# Mutating a minibinder against a C2 domain-containing protein

The target is a C2 domain-containing protein from Caryophyllales.

Target sequence: MHPQYSQQRMLEINVISAEDLRINGRPIKNNAIAHVRLNNDTEVASTRVDKNGGSYPLWNDKIDLKFPCNAKEIIVQVCCDNNLIGQTIIPAKDIIEDYIPSSYLHLLSYRLRDRQSRRNGIINLSIRVRDC

Starting binder sequence: DEEDVDEDGGEIEITNKGPNGKSVLILQFDKNDPEDLIKRVLNSPIKIAFLANVFDYNLKDPSAEEVSKFYEKYRDEIIELLKKKIEEYLASQ

Predicted structure:
Amino acid sequence: MHPQYSQQRMLEINVISAEDLRINGRPIKNNAIAHVRLNNDTEVASTRVDKNGGSYPLWNDKIDLKFPCNAKEIIVQVCCDNNLIGQTIIPAKDIIEDYIPSSYLHLLSYRLRDRQSRRNGIINLSIRVRDC
Amino acid sequence: DEEDVDEDGGEIEITNKGPNGKSVLILQFDKNDPEDLIKRVLNSPIKIAFLANVFDYNLKDPSAEEVSKFYEKYRDEIIELLKKKIEEYLASQ
Repeated sequence: MHPQYSQQRMLEINVISAEDLRINGRPIKNNAIAHVRLNNDTEVASTRVDKNGGSYPLWNDKIDLKFPCNAKEIIVQVCCDNNLIGQTIIPAKDIIEDYIPSSYLHLLSYRLRDRQSRRNGIINLSIRVRDC
Repeated sequence: DEEDVDEDGGEIEITNKGPNGKSVLILQFDKNDPEDLIKRVLNSPIKIAFLANVFDYNLKDPSAEEVSKFYEKYRDEIIELLKKKIEEYLASQ
């Protein structure tokens, strides 16, 4: 008896919102977008552009990514008008280390940092791991 | 890196590493008005949902109804947790 674990896992990621996004020291005006990828994959999944939230975008956009066994990191980048505002790197072990049930939902916020590693915003998201 | 420290900005981190994963909530606030953080959190269904995860209150699908149930049951405990974290942060300054 036993389950087929040769299948790839999927990540269900809800990119919920971000907070206090700045460019050149000032709150961004609008047009925040988030991009999510794994470190070993060229495929990028993106939210819609937020037109209403200014420096506090609210997307609530669900993204599905394949989660192969060799993936080490989830990379989330937040941009405004093609400028990088900040990013975070989420270690895969934070969400799959102990065979977490596929129904369990992680609600996580992470500090975003710009290219100079300065704090710039917070990203709020949820992650659920599913077998496909 | 300390070069971009906001002198008026405070930050608390509330973490719970349970058997089913890691829960992390980062909250920024104005050190001169910490009560504003409490008000903002209590008025944010998103932040309340994060706190449910921190409290190991298993929200299978964090619908508005489930978040509201958690809030109604744990409102006072949420306030006490936030006050404690703010006090700890301010004492460490």

All structures and effects on binding described here are computed predictions, not measurements.

## Serine in place of Lys47

The first candidate puts serine in place of Lys47, a residue of the binder's second helix that forms a salt bridge with the target's Glu19. The mutation is expected to hurt greatly, and the starting design remains the running best. Serine makes no lasting contact, and binder Asn53 also leaves target Leu107. A short, neutral side chain probably lacks both the reach and the charge to engage Glu19.

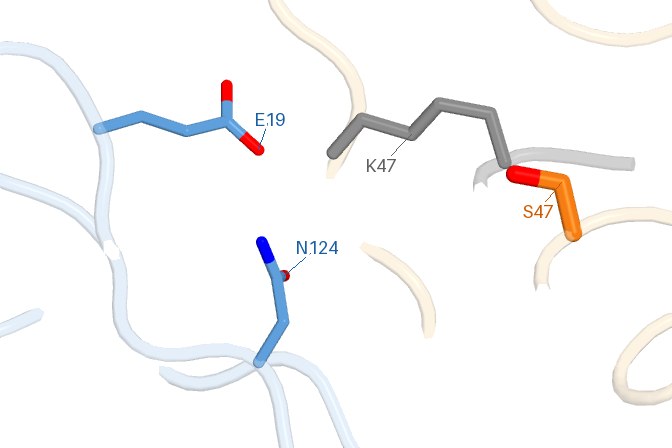
Serine (orange) in place of the binder's Lys47 (gray), with target Glu19 and Asn124 in blue. Each close-up shows one of several predicted models, with close polar atoms joined by dashes; the text goes by what most predictions agree on, which may be fewer bonds.

## Alanine in place of Glu11

Glu11, on the binder's first strand, pairs with the target's Arg111 and Arg119. Alanine in its place is expected to hurt and is not kept. Both salt bridges disappear, as does the hydrogen bond from binder Gln28 to target Asp20. The two arginines appear to favor a negative partner.

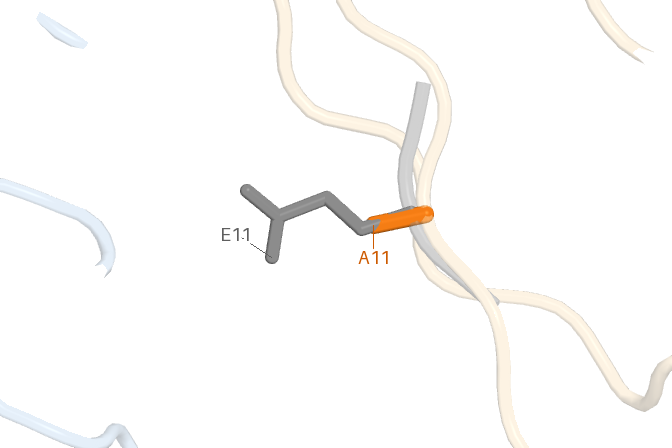
Alanine in place of Glu11, with the old binder laid onto the new pose.

## Arginine in place of Gln28

On the binder's second strand, Gln28 hydrogen-bonds to target Asp20 and Arg111 and rests against Ile122. Arginine here is expected to hurt, so glutamine stays. The new side chain forms a salt bridge with Asp20 and still meets Ile122, but loses the bond to Arg111. An amide can serve acidic and basic neighbors at once, whereas arginine may attract one and repel the other.

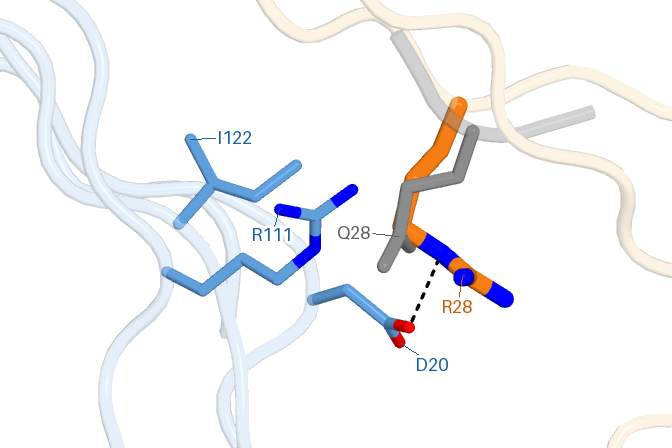
Arginine in place of Gln28, with target Asp20, Arg111 and Ile122.

## Leucine in place of Asn20

The binder's loop residue Asn20 lies against target Tyr104. Leucine in its place is expected to make little difference and is not carried forward. It touches target Pro101 as well as Tyr104, but this extra nonpolar contact seems too modest to matter.

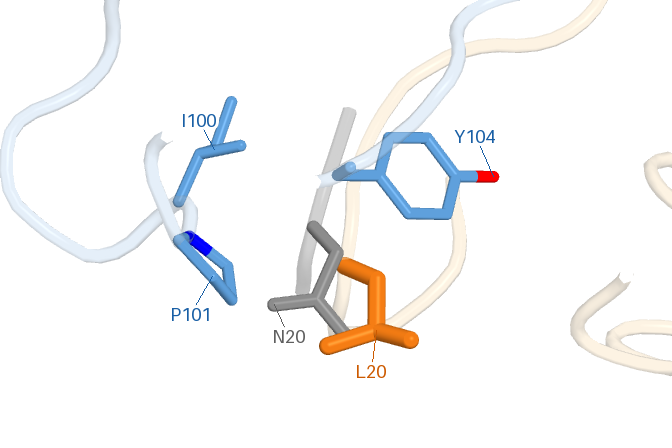
Leucine in place of Asn20, with target Ile100, Pro101 and Tyr104.

## Tyrosine in place of Asn20

This candidate has tyrosine in place of the same Asn20, beside target Tyr104. The mutation is expected to help, and the candidate becomes the running best. Tyrosine settles against Ile100 and Pro101 in a target loop. Aromatic rings often stack well on proline, and a broad, flat face may cover this patch better than asparagine or leucine does.

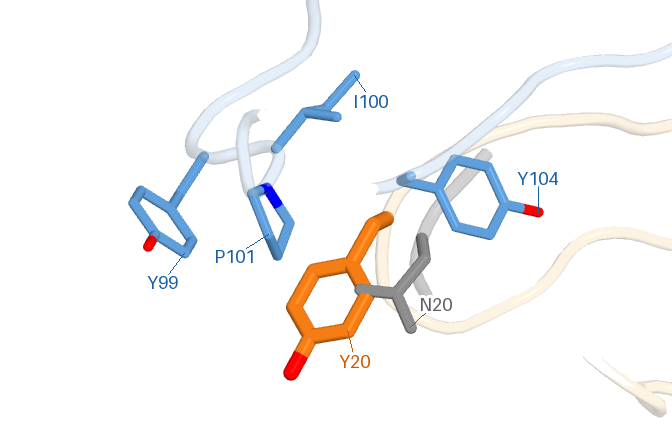
Tyrosine in place of Asn20, with target Tyr99, Ile100, Pro101 and Tyr104.

## Phenylalanine in place of Val24

Val24, on the binder's second strand, shares a backbone hydrogen bond with target Ser109. Phenylalanine here is expected to hurt, and valine is retained. The bond survives and the ring reaches target Tyr110, but binder Lys17 loses a salt bridge with target Glu97, and binder Ile26 no longer presses against Ser109. The added bulk may disturb the fit of the paired strands.

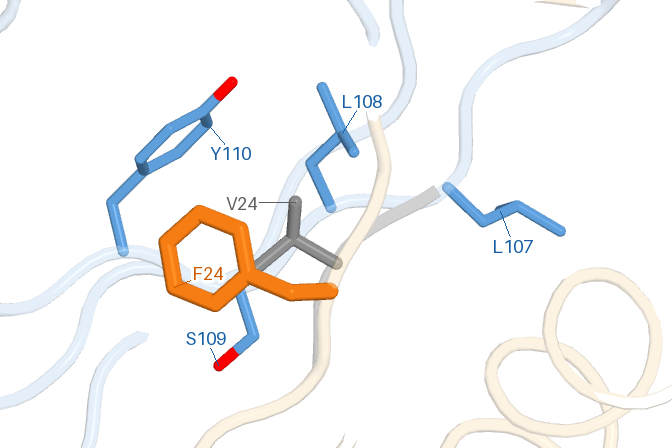
Phenylalanine in place of Val24, with target Leu107, Leu108, Ser109 and Tyr110.

## Isoleucine in place of Ala49

Ala49, in the binder's second helix, only grazes target Leu107. Isoleucine in its place is expected to hurt and is dropped. It makes fuller contact with Leu107, while the salt bridge from binder Lys17 to target Glu97 is lost. A larger, branched residue may nudge the helix at a cost that outweighs the local gain.

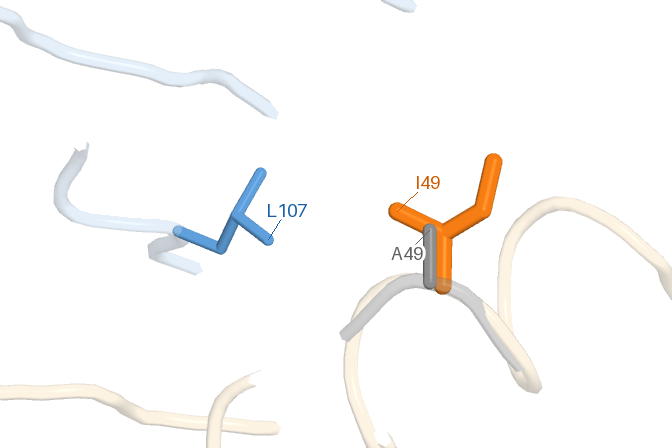
Isoleucine in place of Ala49, with target Leu107.

## Aspartate in place of Tyr20

Aspartate now takes the place of the binder's Tyr20, which covers target Ile100 and Pro101. This is expected to hurt severely, so tyrosine stays. The binder shifts on the target, and the aspartate pairs with target Arg113. Binder Ile26 loses its hydrogen bond to Ser109, and binder Asn53 its contact with Leu107. A small charged group probably suits the nonpolar patch poorly, and the new salt bridge does not compensate.

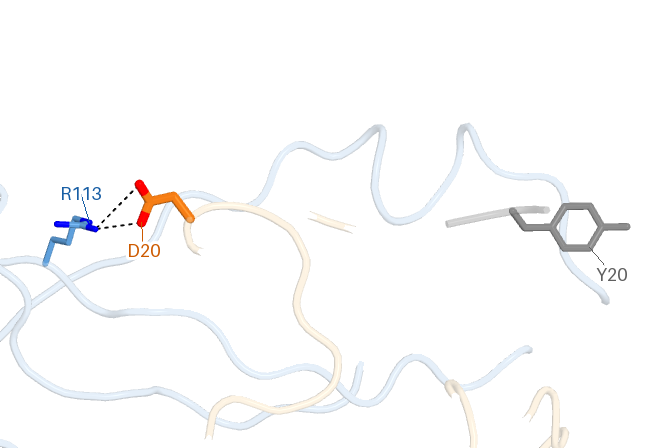
Aspartate in place of Tyr20, with target Arg113 and the old binder laid onto the new pose.

## Isoleucine in place of Pro62

In the running best, the binder's loop residue Pro62 just brushes target Leu105. Isoleucine in its place is expected to help and is carried forward. It reaches target Ile16, while binder Phe50 gains contact with Leu125 and binder Asn53 bonds to the backbone of Leu107. Better nonpolar contact or a freer loop could be responsible. Binder Lys17 again parts from target Glu97, so that bridge seems dispensable.

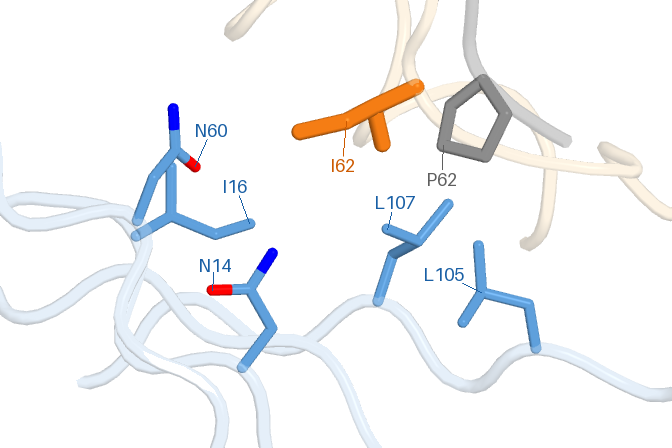
Isoleucine in place of Pro62, with target Asn14, Ile16, Leu105 and Leu107.

## Tryptophan in place of Phe50

Phe50, in the binder's second helix, sits among the target's Ile16, Leu107, Leu108, Ser109, Asn124 and Leu125. With tryptophan there, no real change is expected, and the running best stands. The indole keeps these neighbors and adds a hydrogen bond to the backbone of Leu108. Any benefit may be offset by the cost of housing a larger ring.

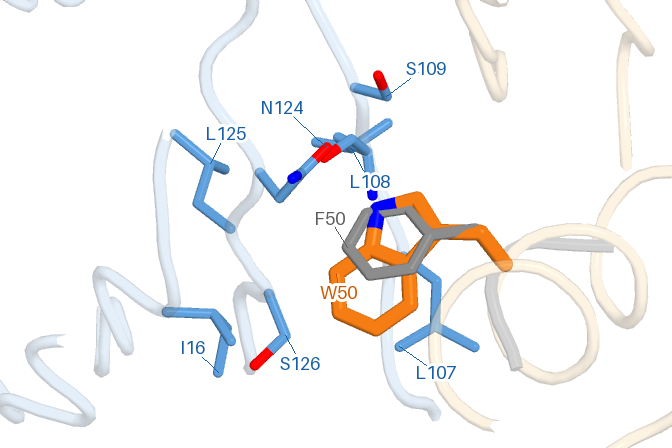
Tryptophan in place of Phe50, with target Ile16, Leu107, Leu108 and Asn124.

## Phenylalanine in place of Lys22 and threonine in place of Gln28

This candidate alters the binder's second strand twice. Phenylalanine replaces Lys22, which lies against target Asp94 and bonds to it backbone to backbone, and threonine replaces Gln28, the partner of target Asp20, Arg111 and Ile122. Together they are expected to hurt, and neither is kept.

Phe22 still touches Asp94, but its backbone bond goes to target His106. Thr28 loses glutamine's hydrogen bonds, probably for lack of reach, and binder Tyr20 leaves Ile100 and Pro101. The cost cannot be assigned to either mutation alone.

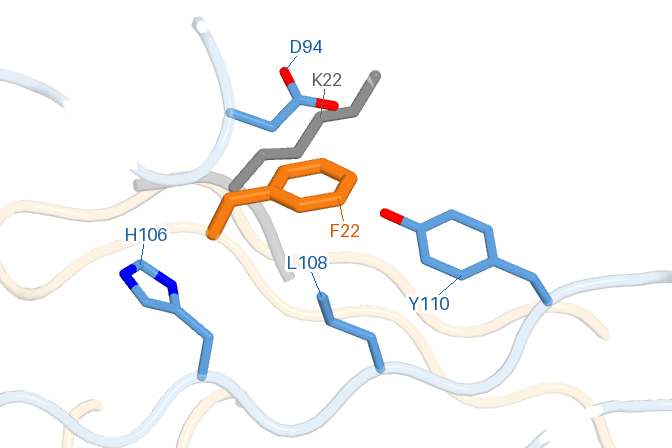
Phenylalanine in place of Lys22, with target Asp94, His106, Leu108 and Tyr110.

## Valine in place of Leu59

Leu59, in a binder loop, makes only glancing contact with target Leu105 and Leu107. Valine here is expected neither to help nor to hurt, and leucine remains. The shorter side chain skims the same two residues, suggesting that little depends on its exact shape.

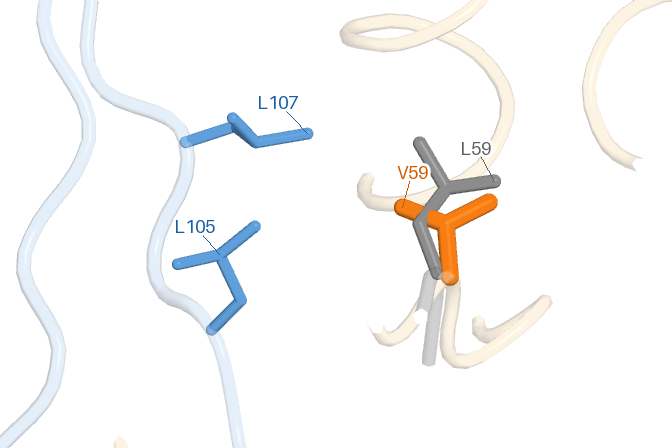
Valine in place of Leu59, with target Leu105 and Leu107.

## Alanine in place of Val24

The binder's Val24 now touches target Tyr110 besides pairing with the backbone of Ser109. Alanine in its place is expected to be about neutral and is not adopted. It gives up Tyr110 but forms backbone bonds with both Leu107 and Ser109. Taken with the phenylalanine result, this suggests a position that works through its backbone and accommodates small side chains best.

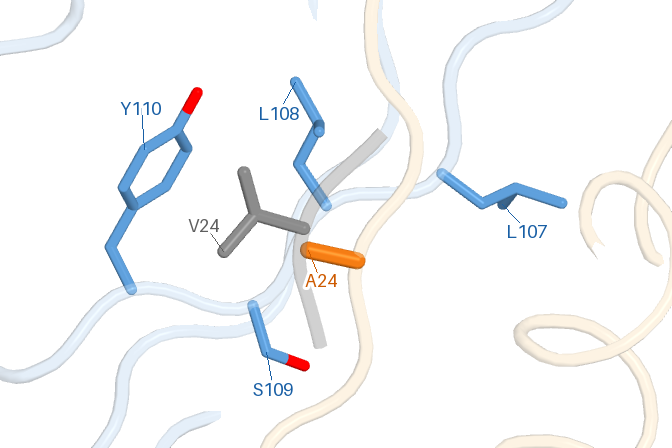
Alanine in place of Val24, with target Leu107, Leu108, Ser109 and Tyr110.

## Glutamine in place of Phe50

Glutamine takes the place of the binder's Phe50, whose ring contacts target Ile16, Leu107 through Ser109, Asn124 and Leu125. The mutation is expected to help and joins the running best. Most of the ring's contacts vanish, but the amide hydrogen-bonds to Asn124 and the backbone of Leu108, and binder Leu59 closes on Leu107. The site offers polar partners despite its leucines, so the gain may come from satisfying them or from reduced bulk.

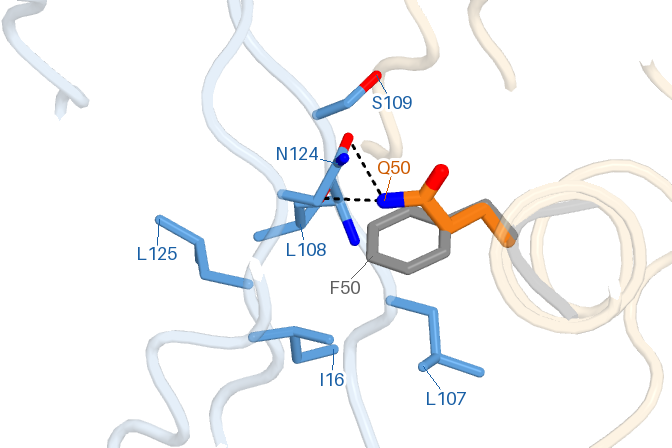
Glutamine in place of Phe50, with target Leu107, Leu108, Ser109 and Asn124.

## Glutamate in place of Asp8

Asp8, in a binder loop, has no persistent contact with the target. Glutamate here is expected to leave binding much as it is, and aspartate stays. The longer side chain just reaches target Arg119, apparently too loosely to form a useful salt bridge.

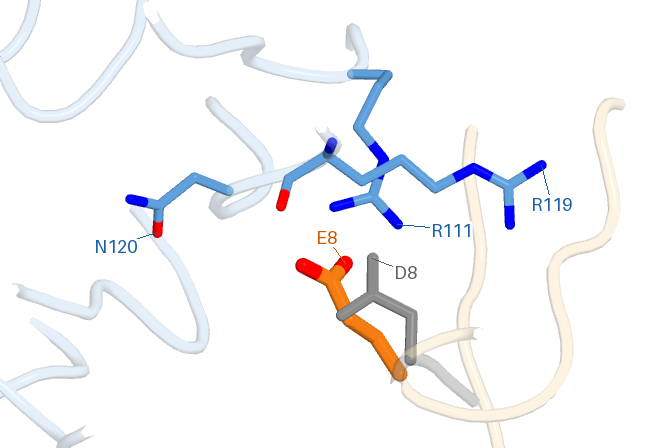
Glutamate in place of Asp8, with target Arg111, Arg119 and Asn120.

## Valine in place of Ile26 and glutamate in place of Lys60

Valine replaces Ile26 of the binder's second strand, which touches target Tyr110, Arg111 and Ile122 and has a backbone hydrogen bond to Ser109. Glutamate replaces the binder's loop residue Lys60, which has a backbone hydrogen bond to target Arg128. The pair is expected to help, and both are carried forward.

Both bonds persist, and Val26 keeps Tyr110 and Ile122 while releasing Arg111. A negative charge near Arg128 may be favorable, although no salt bridge appears, or valine may fit more easily. Neither mutation is tested alone, so the source of the gain is unresolved.

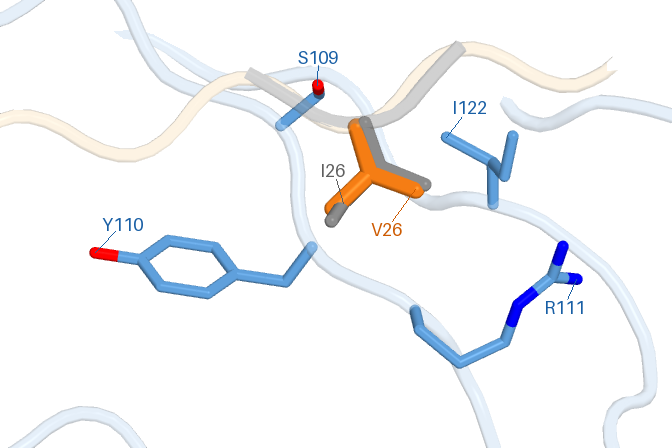
Valine in place of Ile26, with target Ser109, Tyr110, Arg111 and Ile122.

## Isoleucine in place of Ala49 and leucine in place of Asn58

Isoleucine again replaces the binder's Ala49, at the fringe of target Leu107, while leucine replaces its loop residue Asn58, which lightly touches target Ser103, Tyr104 and Leu105. The combination is expected to hurt and is set aside. Ile49 meets Leu107 and Leu58 meets Tyr104, but binder Asp6 loses its bond to target Arg119 and binder Tyr20 slips off Ile100. Since Ile49 was unfavorable by itself earlier, it may contribute here, while the effect of Leu58 is unknown.

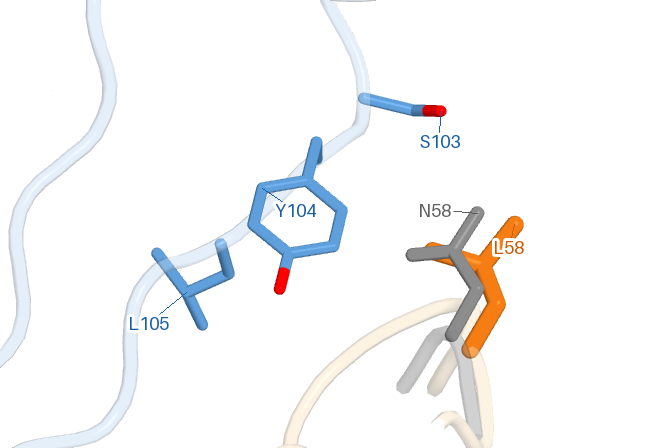
Leucine in place of Asn58, with target Ser103, Tyr104 and Leu105.

## Leucine in place of Gln50

The binder's Gln50 touches target Leu107 and hydrogen-bonds to Asn124 and the backbone of Leu108. Leucine in its place is expected to do about as well, and glutamine is retained. Leucine rests against all three residues without those bonds. Its parity with glutamine suggests that moderate size matters more here than hydrogen bonding.

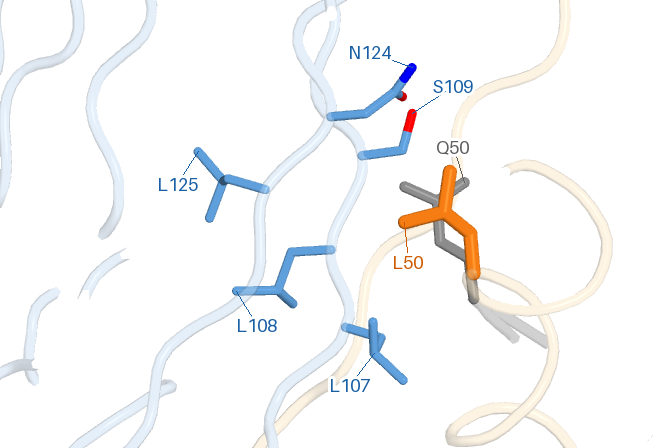
Leucine in place of Gln50, with target Leu107, Leu108, Ser109 and Asn124.

## The overall best design

The best design carries tyrosine in place of Asn20, valine in place of Ile26, glutamine in place of Phe50, glutamate in place of Lys60 and isoleucine in place of Pro62. It is predicted to bind far better than the start, and its interface is modelled with confidence.

Final binder sequence: DEEDVDEDGGEIEITNKGPYGKSVLVLQFDKNDPEDLIKRVLNSPIKIAQLANVFDYNLEDISAEEVSKFYEKYRDEIIELLKKKIEEYLASQ

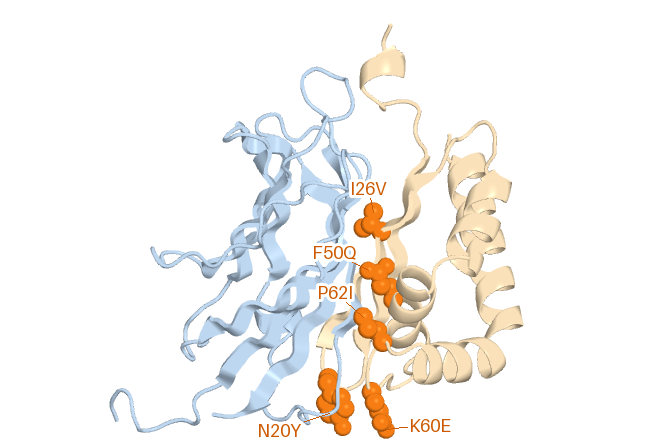
The final complex, with the target pale blue, the binder pale orange and the side chains that differ from the start as orange spheres.

## What this target wants from a binder

The predictions favor a binder strand that pairs with the target at Ser109, with valine or alanine at position 24 and an aliphatic residue at 26 against target Tyr110 and Ile122. They also favor keeping three polar anchors: binder Lys47 for target Glu19, binder Glu11 for target Arg111 and Arg119, and binder Gln28 between target Asp20 and Arg111.

Elsewhere on the binder, the modelled preference is for tyrosine at 20, over the target loop around Pro101, and for medium-sized glutamine or leucine at 50, near target Leu108 and Asn124. Isoleucine is favored over proline at 62, though its contact with target Ile16 does not persist in the final model. Val26 and Glu60 are supported only as a pair.

The predictions argue against trimming the charged anchors, placing arginine at 28 or aspartate at 20, and adding bulk at 24 or 49. Several of these mutations gain a local contact while others are lost, so a new contact is best judged by what happens across the whole interface.